# Designing a minibinder for a bacterial DNA methyltransferase domain

The target is the DNA binding domain of a bacterial 6-O-methylguanine DNA methyltransferase.

Target sequence: MQNEPDIDHRIWQVVALIPEGKVATYGDIAQQAGMPGAARRVGLALKRLPKETTIPWHRIINAQGRISFPKGSASKYTQQERLEAEGVRFKTNGTLEIKRYRAFQ

Starting binder sequence: LTQEQKDEIEFFMILVKDDAIENYTHLSEEDALSKLRRDAEELMSEYREKYGEGDEELEEELQKNFDEIYDDFKKYYRENIQ

Predicted starting complex, target first:
Amino acid sequence: MQNEPDIDHRIWQVVALIPEGKVATYGDIAQQAGMPGAARRVGLALKRLPKETTIPWHRIINAQGRISFPKGSASKYTQQERLEAEGVRFKTNGTLEIKRYRAFQ
Amino acid sequence: LTQEQKDEIEFFMILVKDDAIENYTHLSEEDALSKLRRDAEELMSEYREKYGEGDEELEEELQKNFDEIYDDFKKYYRENIQ
Repeated sequence: MQNEPDIDHRIWQVVALIPEGKVATYGDIAQQAGMPGAARRVGLALKRLPKETTIPWHRIINAQGRISFPKGSASKYTQQERLEAEGVRFKTNGTLEIKRYRAFQ
Repeated sequence: LTQEQKDEIEFFMILVKDDAIENYTHLSEEDALSKLRRDAEELMSEYREKYGEGDEELEEELQKNFDEIYDDFKKYYRENIQ
């Protein structure tokens, strides 16, 4: 359980379980992967995804209900666009209501 | 520091705050802030190893991001936990 590739794959498998139209926080993924308090490790695993991945990384948001990618980046635009297409609504301040869309309650 | 490196630092500092928001609010404000600082200091130490001990621009970037997440968490705690 301490091999970096095995941990990445466990995280990716949990992410793959997020249904369309739902979201999870980085902390939610860490908890479901058996690593509570390891949100940073989840972020690292997601950055290691291949560019052509089908893993739904766009369904992961931070604990304040925001997309964590930098303002104006292609990844932020892509993530918001995909979530909106799945029926997730962002408020004018750029947050979403996590309670409404949370996958792992 | 490149813009990519600055973006990386910001991204992972926010995730340090995420852990505090989700896992430390059962503690007193003082203890929660102490754990947040410890986690952030671990991350900053990793970046010093990665991008250079004693680099002034790196230290400014690390401190800026830490101050932001520390103040944000303190505000979150007081508004949501009391």

Every structure and every effect on binding described here comes from computation, and none from experiment.

## Around the target's Ala63 and Arg40

Would swapping the binder's Ile21 for serine, Ile21Ser, make it better? Probably not; it looks far worse than the starting design. Ile21, on the binder's first helix, rests against Ala63 and Gln64 in a target loop, whereas serine makes no lasting contact. The binder's Asp19 and Glu22 also lose touch with the target's Gly37 and Ala63, respectively. A small polar group probably cannot replace the isoleucine's hydrophobic surface, and the starting design remains the running best.

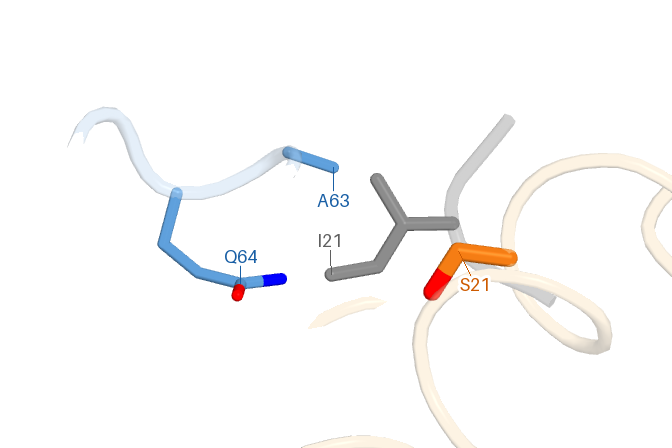
Ile21Ser beside the target's Ala63 and Gln64, with the old side chain in gray, the new one in orange and target residues in blue. The close-ups each come from a single predicted structure, whose polar contacts are dashed; the description keeps to bonds found in a majority of the models.

Does Leu15Met give a better binder, a worse one or an equivalent one? A much worse one, by prediction. Leu15, also on helix 1, nestles against the target's Tyr26, Ala39 and Arg40, but the mutant cannot be placed on the target with confidence. Methionine is hydrophobic too, so the site may depend on leucine's compact, branched shape. Leu15 stays.

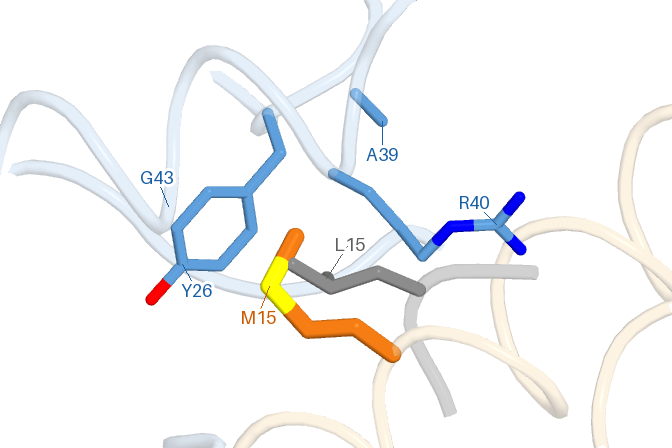
Leu15Met with the target's Tyr26, Ala39, Arg40 and Gly43.

How would you describe the impact of Glu46Asp on binding? Negative, most likely. From the binder's second helix, Glu46 forms a salt bridge with the target's Arg40, while aspartate has no stable partner. It carries the same charge on a side chain one carbon shorter, which suggests a problem of reach. The swap is dropped.

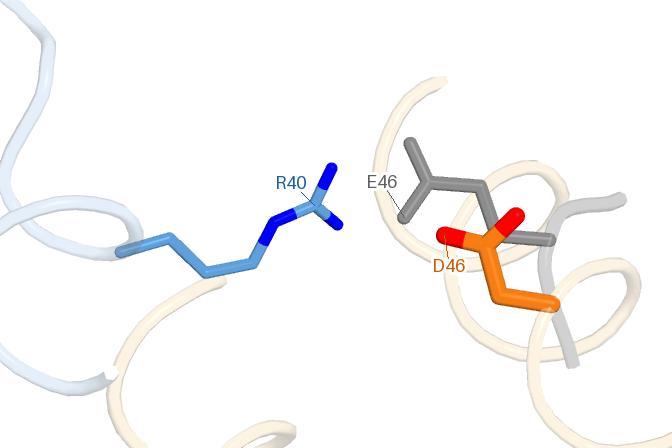
Glu46Asp and the target's Arg40.

Is binding impaired by Phe11Met together with Asp19Leu? Yes, it is predicted to be severely impaired. On helix 1, Phe11 lies against the target's Tyr26, Gly43, Lys47 and Ser68. Asp19 touches the target's Gly37 and Ala39 and hydrogen-bonds to the Ala39 backbone. The double mutant yields no reliable model of the complex. Losing the aromatic ring, the polar group or both could be responsible, and neither swap is kept.

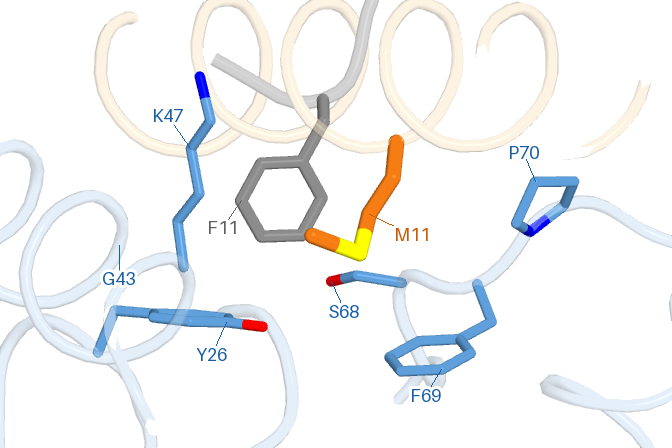
Phe11Met among the target's Tyr26, Gly43, Lys47, Ser68, Phe69 and Pro70.

Would Ile21Met make the binder better? Probably not; it looks much worse than the running best. In place of isoleucine's fit against the target's Ala63 and Gln64, there is no trustworthy binding arrangement. Since both a small polar residue and a flexible hydrophobic one fare badly here, isoleucine's particular shape seems to matter. Ile21 is retained.

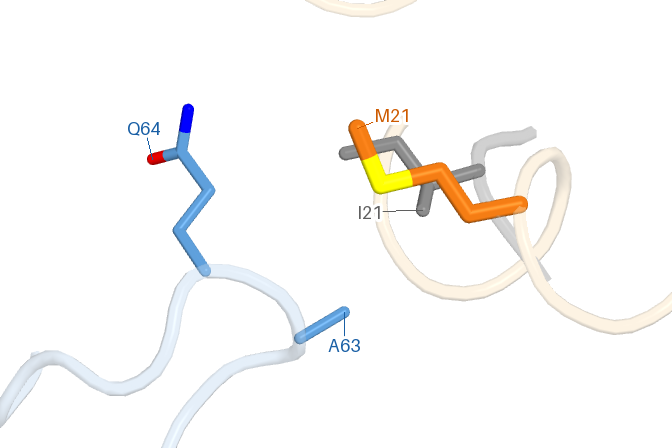
Ile21Met next to the target's Ala63 and Gln64.

## The target's Asn62–Gln64 loop and the binder's outlying positions

Do Asp18Ser and Glu53Tyr together give a better, worse or equivalent binder? The prediction is a better one. Like aspartate, serine at position 18 of helix 1 touches the target's Asn62 and hydrogen-bonds to the backbone of Ala63, though it no longer nestles against that alanine. Position 53, in a binder loop, has no persistent target contact before or after.

Nearby, the binder's Ile14 now meets the target's Ser68, and Glu22 gains closer contact with the target's Thr25 and a hydrogen bond to the Gly27 backbone. The binder's Asp19 gives up its hydrogen bond to the target's Ala39. The smaller serine may let the helix settle differently, but neither swap is tested alone, so the credit cannot be divided. Both enter the running best.

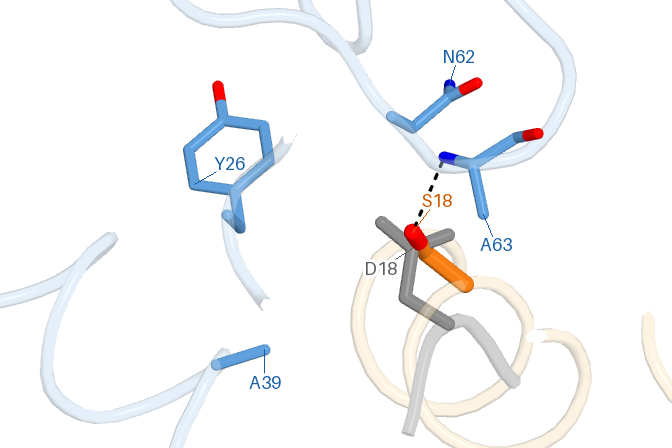
Asp18Ser with the target's Tyr26, Ala39, Asn62 and Ala63.

What is the impact of Lys17Ser on binding? Strongly negative, most likely. Lys17 extends from helix 1 to lie along the target's Gln64 and hydrogen-bond with it. With serine, the binder's placement becomes uncertain. Serine can form hydrogen bonds, but it probably lacks the length to make this one, so Lys17 stays.

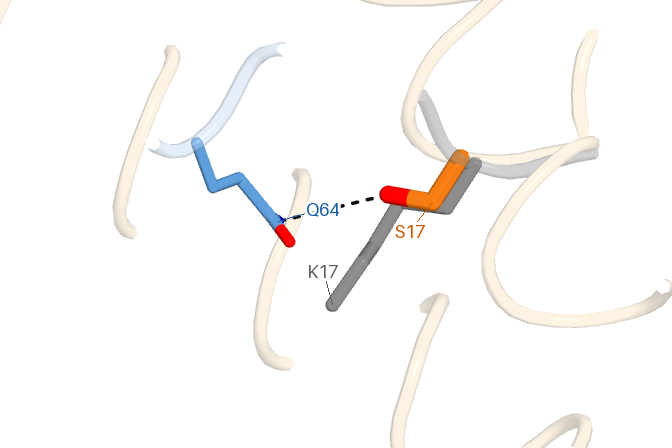
Lys17Ser and the target's Gln64.

Is binding impaired by Ile69Asn? Not at all; it is predicted to be enhanced. Position 69 sits on the binder's third helix, and neither residue there keeps a contact with the target. The binder's Val16 actually loses contact with the target's Arg40, and Glu42 loses its salt bridge to the same arginine. The contacts do not explain this gain. Asn69 joins the running best.

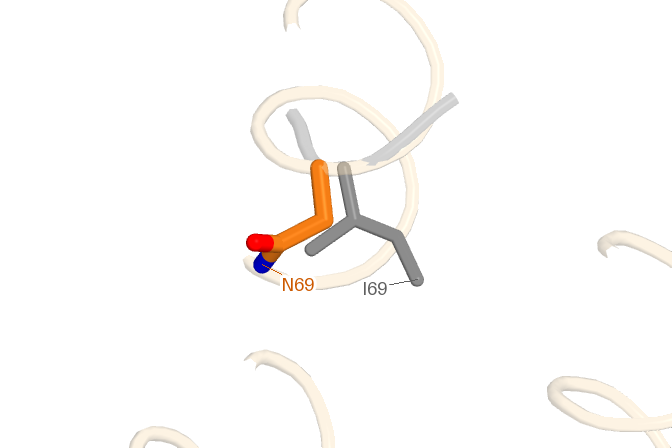
Ile69Asn, with no target residue close enough to be drawn.

## Around the target's Ser68 and Asn62

Would Phe11Leu make the binder better? Probably not; it looks far worse. In the running best, Phe11 sits against the target's Tyr26, Ser68 and Phe69, while the leucine mutant has no dependable docked position. Leucine preserves hydrophobic character but lacks the broad, flat ring that presumably suits these aromatic neighbors. Phe11 is kept.

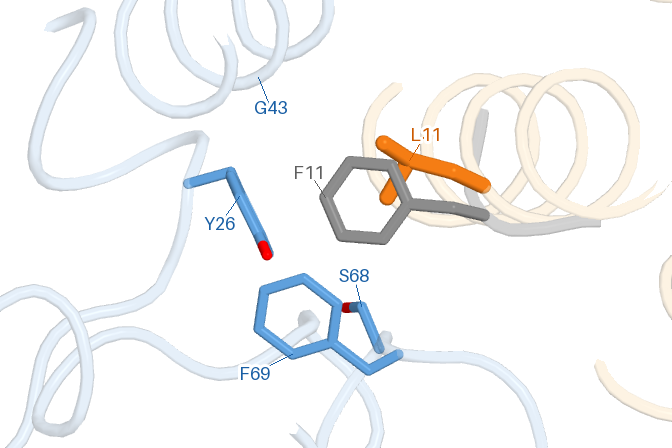
Phe11Leu with the target's Tyr26, Gly43, Ser68 and Phe69.

Is the Ile14Asp mutant a better, worse or equivalent binder? A better one, as modelled. Ile14, on helix 1, simply leans on the target's Ser68. Aspartate keeps that contact and adds hydrogen bonds to both Ser68 and Asn62. These polar residues plausibly prefer a hydrogen-bond acceptor to a hydrocarbon.

The binder's Val16 and Glu42 also regain their contacts with the target's Arg40, although Phe12 loses its own, and the binder's Lys17 ends up near the like charge of the target's Arg66. Asp14 is carried into the running best.

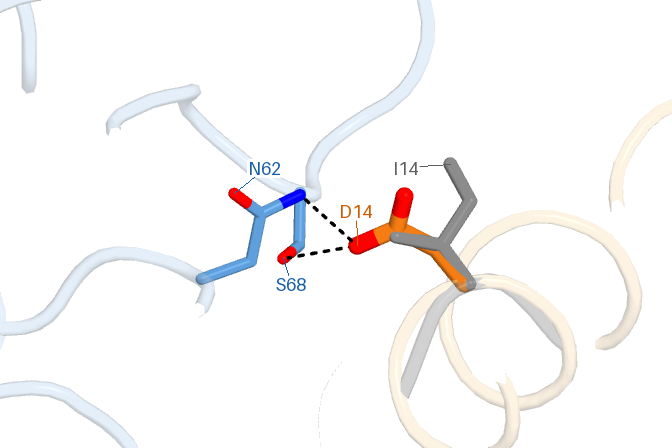
Ile14Asp beside the target's Asn62 and Ser68.

How would you describe the impact of Ser18Val? Very negative, most likely. Serine's contact with the target's Asn62 and its hydrogen bond to the Ala63 backbone disappear, and valine touches the target's Ala39 instead. The binder's Asp19 and Asn23 pick up hydrogen bonds to the target's backbone at Ala39 and Gly37, respectively, while Ile21 loses contact with the target's Ala63. The helix appears to shift away from the Asn62 loop, and the new bonds do not seem to compensate. Ser18 stays.

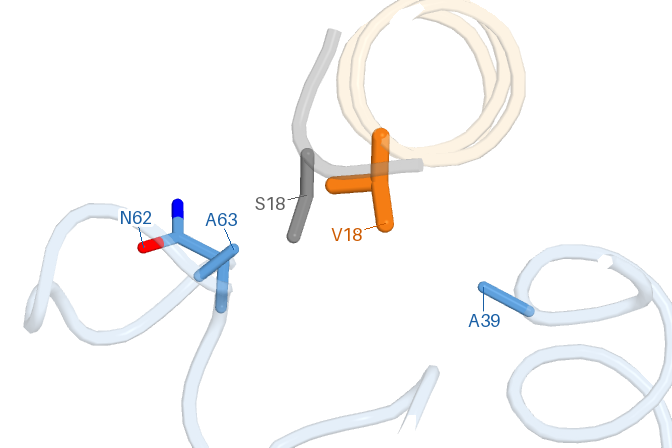
Ser18Val with the target's Ala39, Asn62 and Ala63.

Is binding impaired by Ser18Arg? Yes, heavily, according to the prediction. Serine fits against the target's Asn62 and bonds to the Ala63 backbone, but no convincing complex emerges with arginine. A site that accommodates serine or aspartate may have no room for so long a side chain, and the target's nearby Arg66 could repel its charge. The swap is discarded.

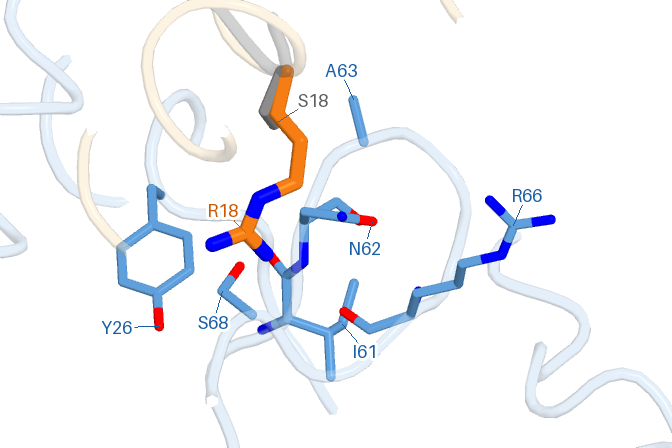
Ser18Arg, laid onto the earlier design's pose, among the target's Tyr26, Ile61, Asn62, Ala63, Arg66 and Ser68.

## Along the binder's first helix

Would Asp7Phe make the binder better? Probably not; it looks about unchanged. Asp7, near the start of helix 1, touches the target's Pro70, and phenylalanine touches both Pro70 and Ser73. That such different side chains perform alike suggests a tolerant edge of the interface, where extra contact buys little. The running best keeps Asp7.

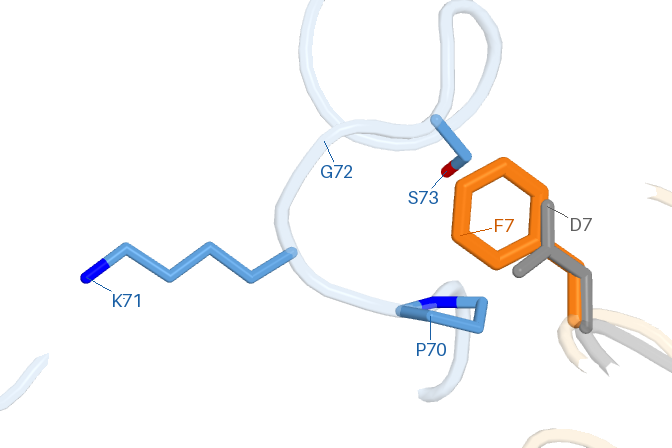
Asp7Phe near the target's Pro70, Lys71, Gly72 and Ser73.

Does Ser18Ala give a better, worse or equivalent binder? A far worse one is predicted. Alanine only grazes the target's Asn62 and Ala63, and the hydrogen bond to the Ala63 backbone is gone. The binder's Glu22 also loses its snug contact with the target's Thr25, its bond to the Gly27 backbone and its salt bridge with Arg102. Alanine is essentially serine without the hydroxyl, so small size alone seems insufficient here. Ser18 remains.

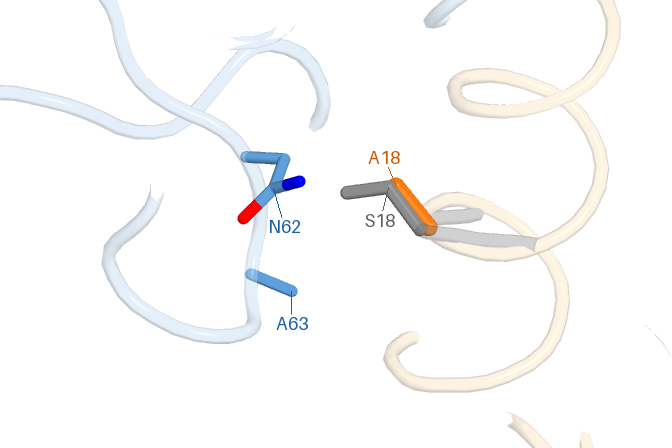
Ser18Ala beside the target's Asn62 and Ala63.

What impact does Leu15Tyr have on binding? A sharply negative one, most likely. Leu15 is tucked against the target's Tyr26 and Arg40 in the running best, and the tyrosine mutant finds no credible position on the target. With methionine also faring badly, the site appears shaped for leucine, and a large ring may crowd it. Leu15 is retained.

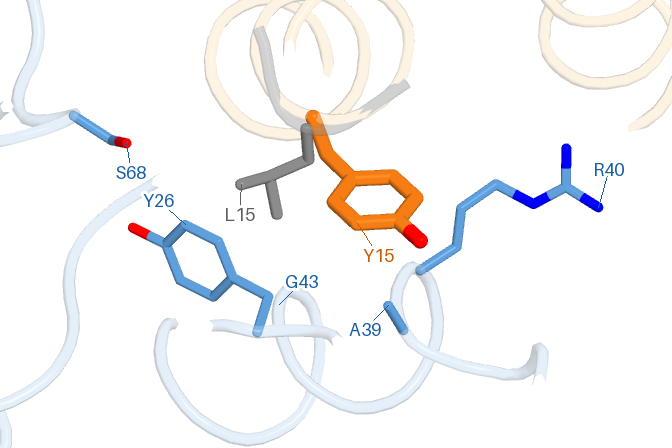
Leu15Tyr with the target's Tyr26, Ala39, Arg40, Gly43 and Ser68.

Is binding impaired by Phe11Ser? Yes, it is expected to be greatly impaired. Phe11 now spans the target's Tyr26, Gly43, Lys47, Ser68 and Phe69, whereas serine merely brushes Ser68, Phe69 and Pro70. The binder's Asp72 also loses a salt bridge with the target's Arg66. As with leucine, the likely cause is that a smaller side chain cannot cover the surface the ring does. The swap is not adopted.

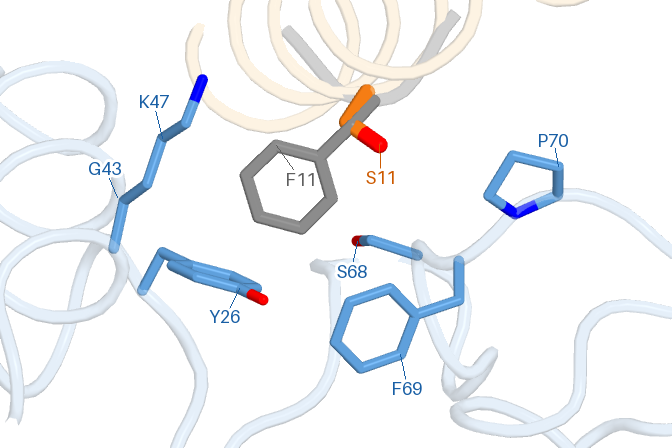
Phe11Ser among the target's Tyr26, Gly43, Lys47, Ser68, Phe69 and Pro70.

## The whole interface

The best design overall carries Ile14Asp, Asp18Ser, Glu53Tyr and Ile69Asn. It is predicted to bind far better than the starting design, and its interface is modelled with confidence.

Final binder sequence: LTQEQKDEIEFFMDLVKSDAIENYTHLSEEDALSKLRRDAEELMSEYREKYGYGDEELEEELQKNFDENYDDFKKYYRENIQ

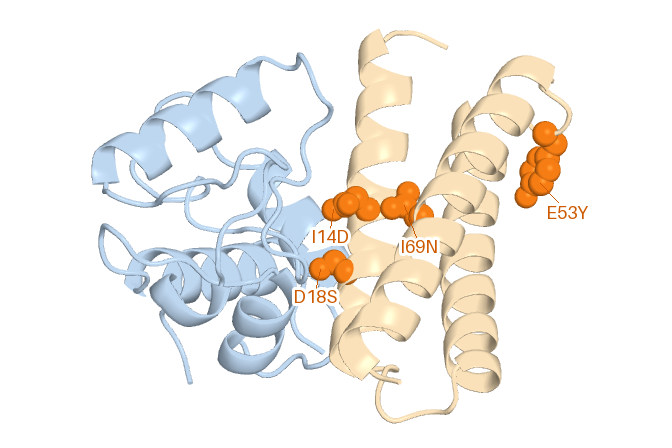
The final complex, with the target in pale blue, the binder in pale orange and side chains that differ from the start as orange spheres.

The predictions favor a binder whose first helix carries most of the interface, with closely fitted hydrophobic side chains. They call for an aromatic ring at position 11 against the target's Tyr26 and Phe69, leucine at 15 between the target's Tyr26 and Arg40, and isoleucine at 21 against the target's Ala63 and Gln64.

They also favor polar groups of the right length. Aspartate at 14 bonds to the target's Asn62 and Ser68, a long lysine at 17 reaches Gln64, and a small hydrogen-bonding residue at 18 engages the Ala63 backbone. From helix 2, glutamate at 46 reaches the target's Arg40. In the final model, the binder's Glu22, Glu42 and Asp72 add salt bridges to the target's Arg102, Arg40 and Arg66, respectively, though none is tested by a swap. Position 7 appears tolerant, and Tyr53 and Asn69 are carried along without steady target contacts.

The predictions argue against shrinking Phe11, shortening Lys17 or Glu46, putting a nonpolar or bulky residue at 18, and assuming that one hydrophobic side chain can stand in for another at 11, 15 or 21.